Student: What is the target, and where does the binder sit?

Tutor: It is a bacterial protein with a cytochrome c domain. The site consists mostly of loops, against which a 63-residue minibinder lays its third and fourth helices. Every structure and binding effect here comes from computation, not measurement.

Student: The target sequence is: MKQLVASLLFCWAVPAAVQAQTAPALKSGEQVYRETCIACHGPGANSGLANVPRVGDKKAWGKLIAEGQHVPTAHGWVGVRAMPPKGGRTDLSLEEFARAVAWMARASGGNWKDPDARMLERIRGEEAKRIEQLKKAPVKG

The starting binder is: SKEEVKALFDRPEVKKIAEDPQQRKIVELHKRAALEGPNREIAMRSFKDFLKEYREAQKKAQQ

Modelled complex:
């Protein structure tokens, strides 16, 4: 009786190192909008609030657009009135959040592009300024 | 503290708002910001402002 011995050890299977090269892609502004922002900012949203700027409302968005892209983006990122910080999406990067704001503005009569590095720096500057303003809450002194 | 956040979100007024599925999502986004976010005080301020604006909108609806 002849016994065939498969003497070859299994080749090493090392898939993990290759997969580490595929960084996760950033979410698009439309994706972020549809996942979260639409709950308050969608044209059919039922937030229970009267004064949320809705996508498609060119009058409401015109005021935000006039402030400059970095201002309302930073204010929503930090939190503003009834809007929670980051819209409650604590998992978003600033770039992803800013893409959603730019997308909503474009859908509402504006021409904001997804932020480049310079726009992100301007947003970070406004973020820092707003955080300082909130720490100094109005006082009569 | 996280305990003060949970107590606020357990109030009957908040539970009543959360009975509507769309408004429940909004309440949960506020809660997530307050429990997980980098600045709890700002998140709590935003939720208190939400409650204030919600009450004003409900008051107008009764007129």

What does p.Leu29Met do to the binder?

Tutor: Leu29, in helix 3, rests against target Thr36 and Gly88. Predicted binding is essentially unchanged. Methionine keeps only the Thr36 contact, while binder Arg45 gains one with target Leu134. The starting sequence remains the parent, the best design so far, on which each mutation is made.

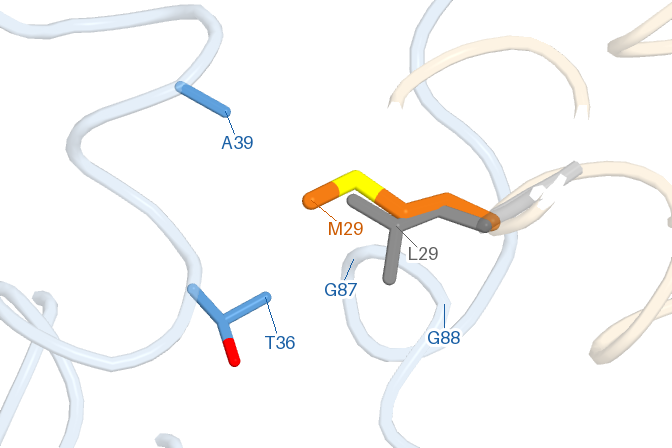
The p.Leu29Met site, with the old side chain gray, the new one orange, and target Thr36, Ala39, Gly87 and Gly88 blue. In every panel, a dashed line is a polar contact in that particular model; the text goes by what most predictions agree on, which may be fewer bonds.

Student: And p.Ser46Glu?

Tutor: Ser46, in helix 4, hydrogen-bonds to the backbone of target Arg81 and Met83. The mutation is predicted to destabilize the complex. Glutamate touches more of the loop and bonds to the backbone of target Arg81 and Ala82, but burying a long, charged side chain probably costs more than that returns.

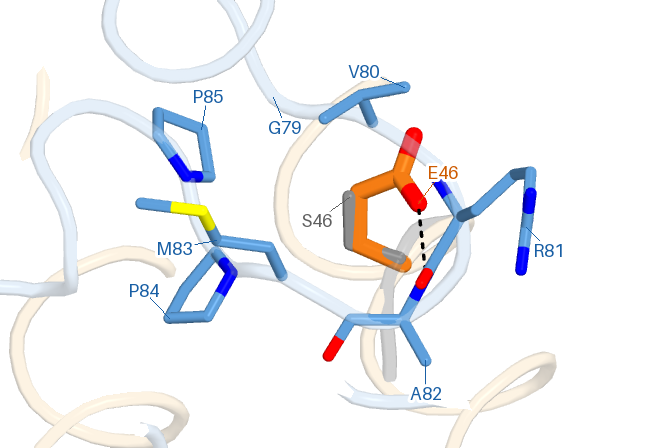
Mutation p.Ser46Glu beside target Gly79 through Pro85.

Student: What about p.Glu53His?

Tutor: Glu53, in helix 4, only grazes target Leu49, Arg81 and Ala82. This design is a poorer predicted binder. Histidine settles against Leu49, but binder Phe50 and Tyr54 lose target Ala82 and Gly48 respectively, suggesting that it disturbs its neighbours.

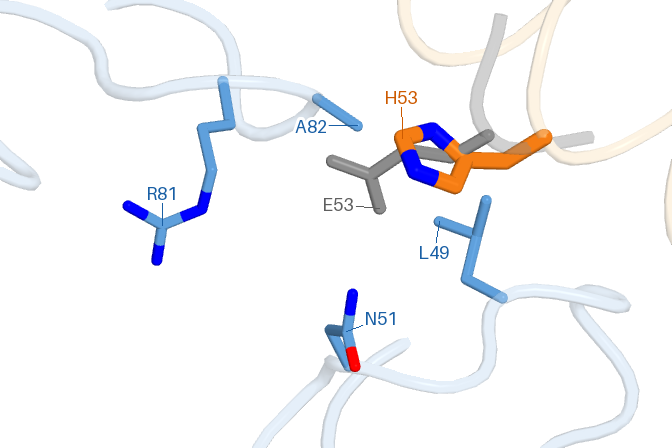
Mutation p.Glu53His near target Leu49, Arg81 and Ala82.

Student: How does p.Leu29Ala fare?

Tutor: It removes the leucine lying against target Thr36 and Gly88, and predicted affinity holds steady. Alanine hardly reaches the target, so the leucine's packing seems dispensable in this parent, which stays.

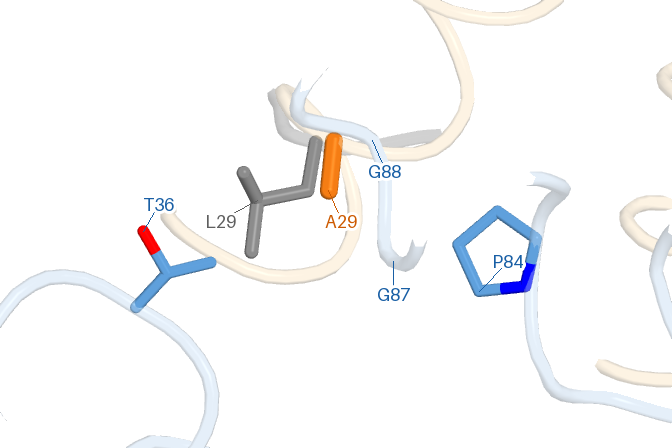
Mutation p.Leu29Ala with target Thr36, Pro84, Gly87 and Gly88.

Student: What happens with p.Ile26Phe?

Tutor: Ile26, in helix 3, contacts target Cys40 and Ser47. The modelled interface deteriorates. Phenylalanine keeps both and adds target Leu49 and Pro84, so the contacts alone don't explain the result.

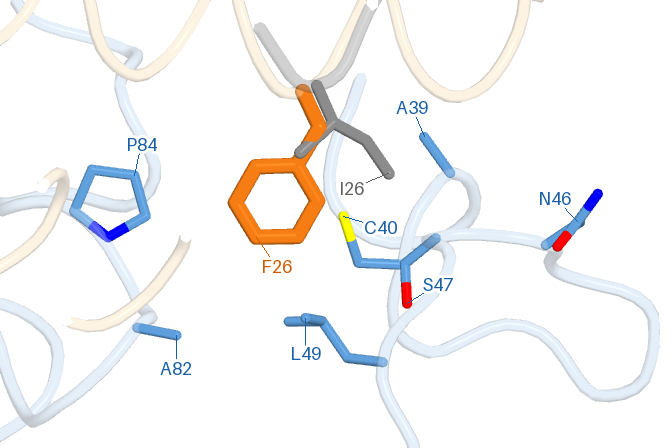
Mutation p.Ile26Phe among target Cys40, Ser47, Leu49 and Pro84.

Student: And p.His30Val?

Tutor: His30, in helix 3, hydrogen-bonds to the backbone of target Ala82 and leans on Pro84. The change is predicted to diminish binding. Valine still touches Pro84, but its side chain cannot hydrogen-bond, which is the likely cost.

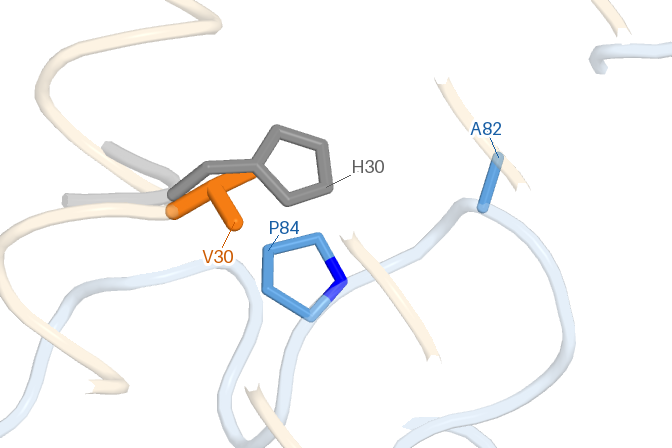
Mutation p.His30Val facing target Ala82 and Pro84.

Student: What does p.Phe50Tyr do?

Tutor: Phe50, in helix 4, sits against target Leu49 and Ala82. Predicted binding is comparable, so the parent stays. Tyrosine retains Leu49 but not Ala82; apparently either ring serves.

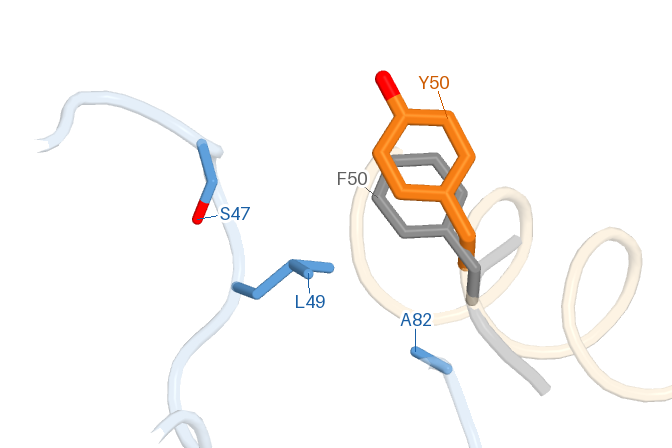
Mutation p.Phe50Tyr near target Ser47, Leu49 and Ala82.

Student: How about p.His30Ile?

Tutor: This again replaces the histidine that bonds to target Ala82 and touches Pro84. Predicted affinity is lower. Isoleucine keeps only Pro84, suggesting that a bigger hydrophobic group than valine still cannot replace the bond.

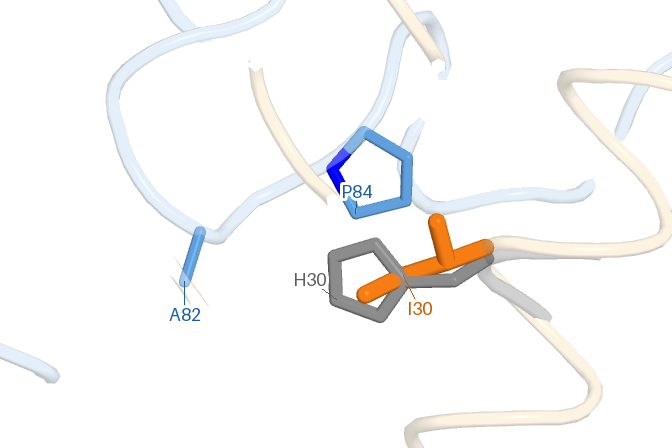
Mutation p.His30Ile with target Ala82 and Pro84.

Student: And p.Ala57Asn?

Tutor: Ala57, in helix 4, just brushes target Gly48, Leu49 and Ala50. The mutation is predicted to stabilize the complex, and this design becomes the parent. Asparagine lies against Gly48 and Ala50 and hydrogen-bonds to the Gly48 backbone. Loops often leave backbone groups unpaired, and the amide probably helps by reaching one.

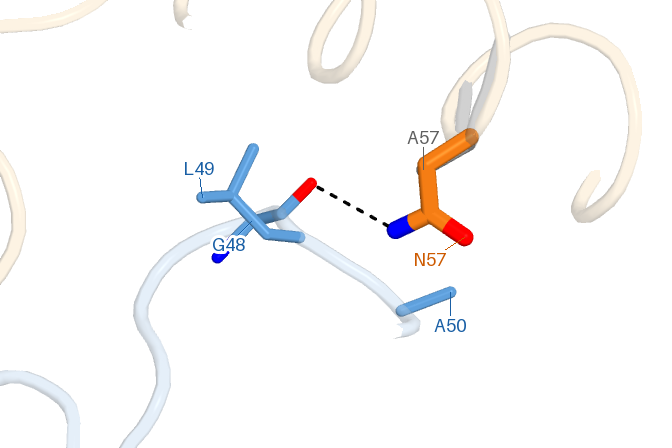
Mutation p.Ala57Asn beside target Gly48, Leu49 and Ala50.

Student: What comes of p.His30Phe?

Tutor: The parent's histidine still holds target Ala82 by a hydrogen bond and Pro84 by packing. The design is a poorer predicted binder. Phenylalanine touches both without the bond, and binder Ser46 loses its bonds to the target backbone too. Histidine's polarity seems to matter beyond its ring shape.

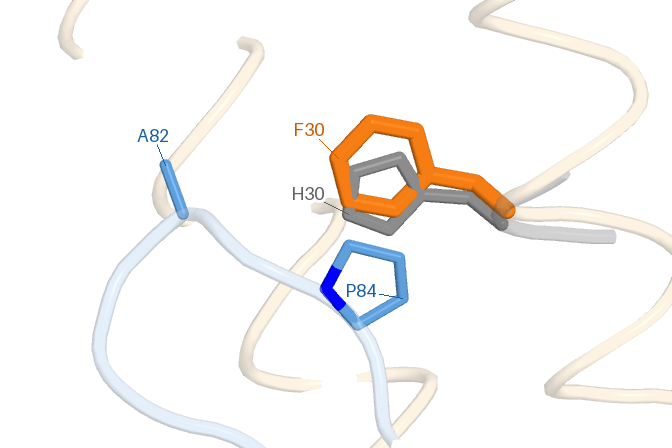
Mutation p.His30Phe opposite target Ala82 and Pro84.

Student: What about p.Pro38Leu?

Tutor: Pro38, in the loop between the two helices, touches target Lys86. The modelled interface is neither better nor worse, and the parent stays. Leucine finds no lasting contact, so touching Lys86 probably contributes little.

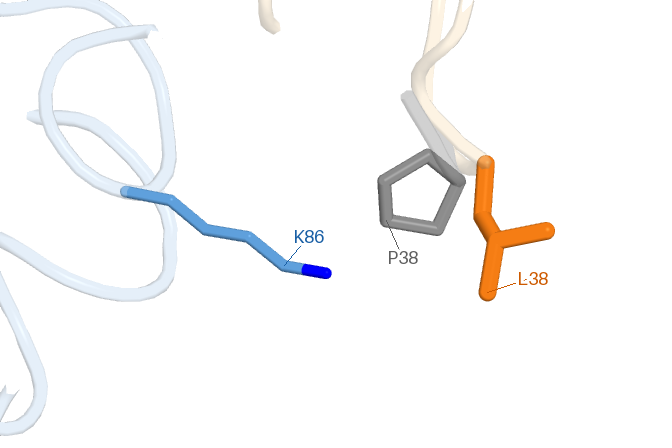
Mutation p.Pro38Leu near target Lys86.

Student: And p.Gln23Tyr?

Tutor: Gln23, in helix 3, hydrogen-bonds to the backbone of target Asn46 and contacts Ser47. The mutation is predicted to diminish binding. Tyrosine trades both for target Gly48, while binder Ile26 loses Ser47 and binder Tyr54 loses Gly48. The bulky ring may unsettle the fit along this loop, despite new contacts between binder Arg45 and target Leu134.

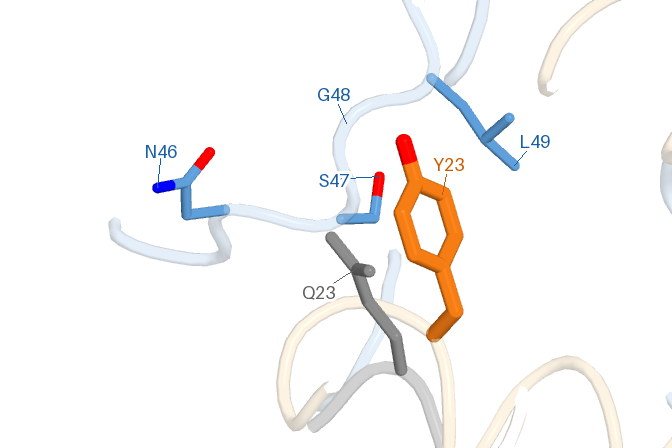
Mutation p.Gln23Tyr along target Asn46 through Leu49.

Student: How does p.Ser46Thr fare?

Tutor: It replaces the serine bonded to the backbone of target Arg81 and Met83. Predicted affinity is higher, and the parent now carries Thr46 with Asn57. Those hydrogen bonds disappear, but threonine nestles against target Gly79, Arg81, Met83 and Pro84. Its extra methyl group plausibly fills space without glutamate's length or charge.

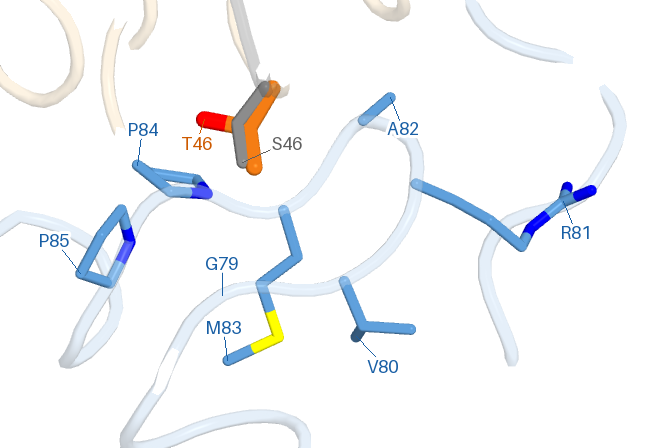
Mutation p.Ser46Thr beside target Gly79 through Pro85.

Student: What does p.Asn39Arg do?

Tutor: Asn39, in the binder's loop, has no persistent partner on the target. Predicted binding stays level, so the mutation is not kept. Arginine forms a salt bridge with target Glu127 and touches Ile131, but the cost of desolvating and ordering it may cancel the gain.

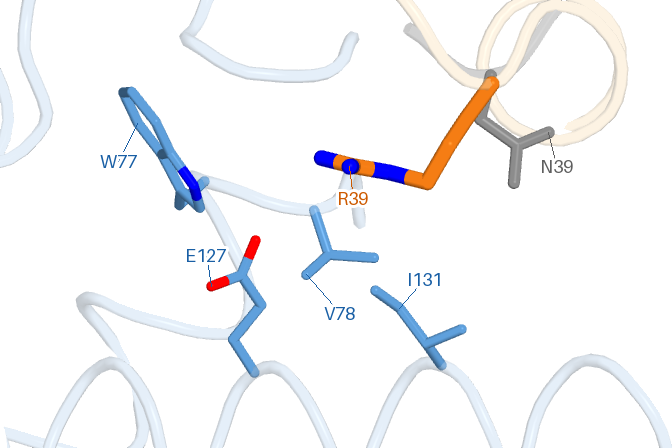
Mutation p.Asn39Arg with target Trp77, Val78, Glu127 and Ile131.

Student: And p.Gln22Asp?

Tutor: Gln22, in helix 3, hydrogen-bonds to the backbone of target Asn46. The change is predicted to boost binding and joins the parent. Aspartate simply rests against Asn46; binder Asp20 gains a hydrogen bond to that residue, while binder Gln23 loses its bond to the backbone there. The shorter side chain may let this polar cluster rearrange favorably, though the contacts don't settle it.

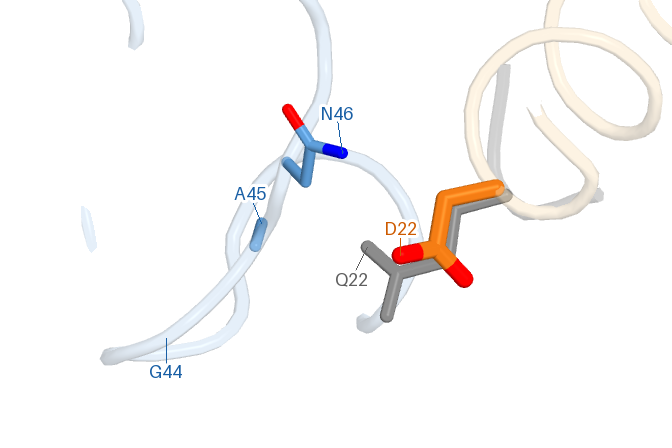
Mutation p.Gln22Asp near target Gly44, Ala45 and Asn46.

Student: What does p.Leu29Met do in this parent?

Tutor: Leu29 still meets target Thr36 and Gly88. Here the modelled interface deteriorates, so leucine stays. Methionine again keeps only Thr36, but now binder Ile26 also loses target Ala39. That loss may explain the difference: a mutation neutral in one parent can be costly in another.

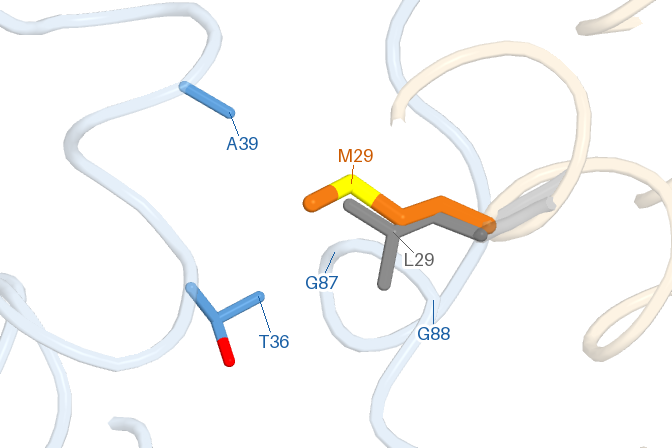
Mutation p.Leu29Met among target Thr36, Ala39, Gly87 and Gly88.

Student: Which design is best overall?

Tutor: The one combining p.Gln22Asp, p.Ser46Thr and p.Ala57Asn. It is a far better predicted binder than the start, with a confidently modelled interface.

Its sequence is: SKEEVKALFDRPEVKKIAEDPDQRKIVELHKRAALEGPNREIAMRTFKDFLKEYRENQKKAQQ

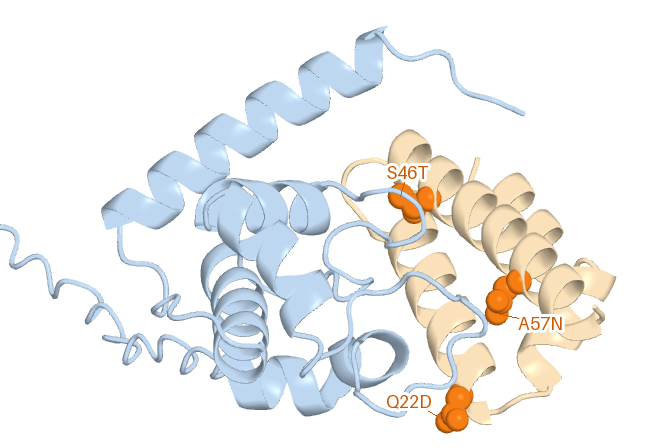
The whole final complex, with the target pale blue, the binder pale orange, and binder Asp22, Thr46 and Asn57 as orange spheres.

Student: So what does this target want from a binder?

Tutor: The predictions favor compact, mostly polar side chains fitted to two target loops. For the loop from Gly79 to Pro85, they favor a hydrogen-bonding histidine at binder position 30 and a small, uncharged threonine at 46. For the loop from Asn46 to Ala50, they favor binder Asp22, Gln23 and Asn57, with Ile26 and an aromatic ring at 50 supplying hydrophobic packing. Binder Arg32 and Glu36 add polar contacts around target Thr90 and Asp91, though no mutation tests them.

Binder positions 38 and 39 appear tolerant, and leucine is the safer choice over methionine at 29. The predictions disfavor hydrophobic replacements at 30, large rings at 23 and 26, glutamate at 46 and histidine at 53. Extra contacts alone do not ensure higher predicted affinity, especially when neighbouring residues lose theirs.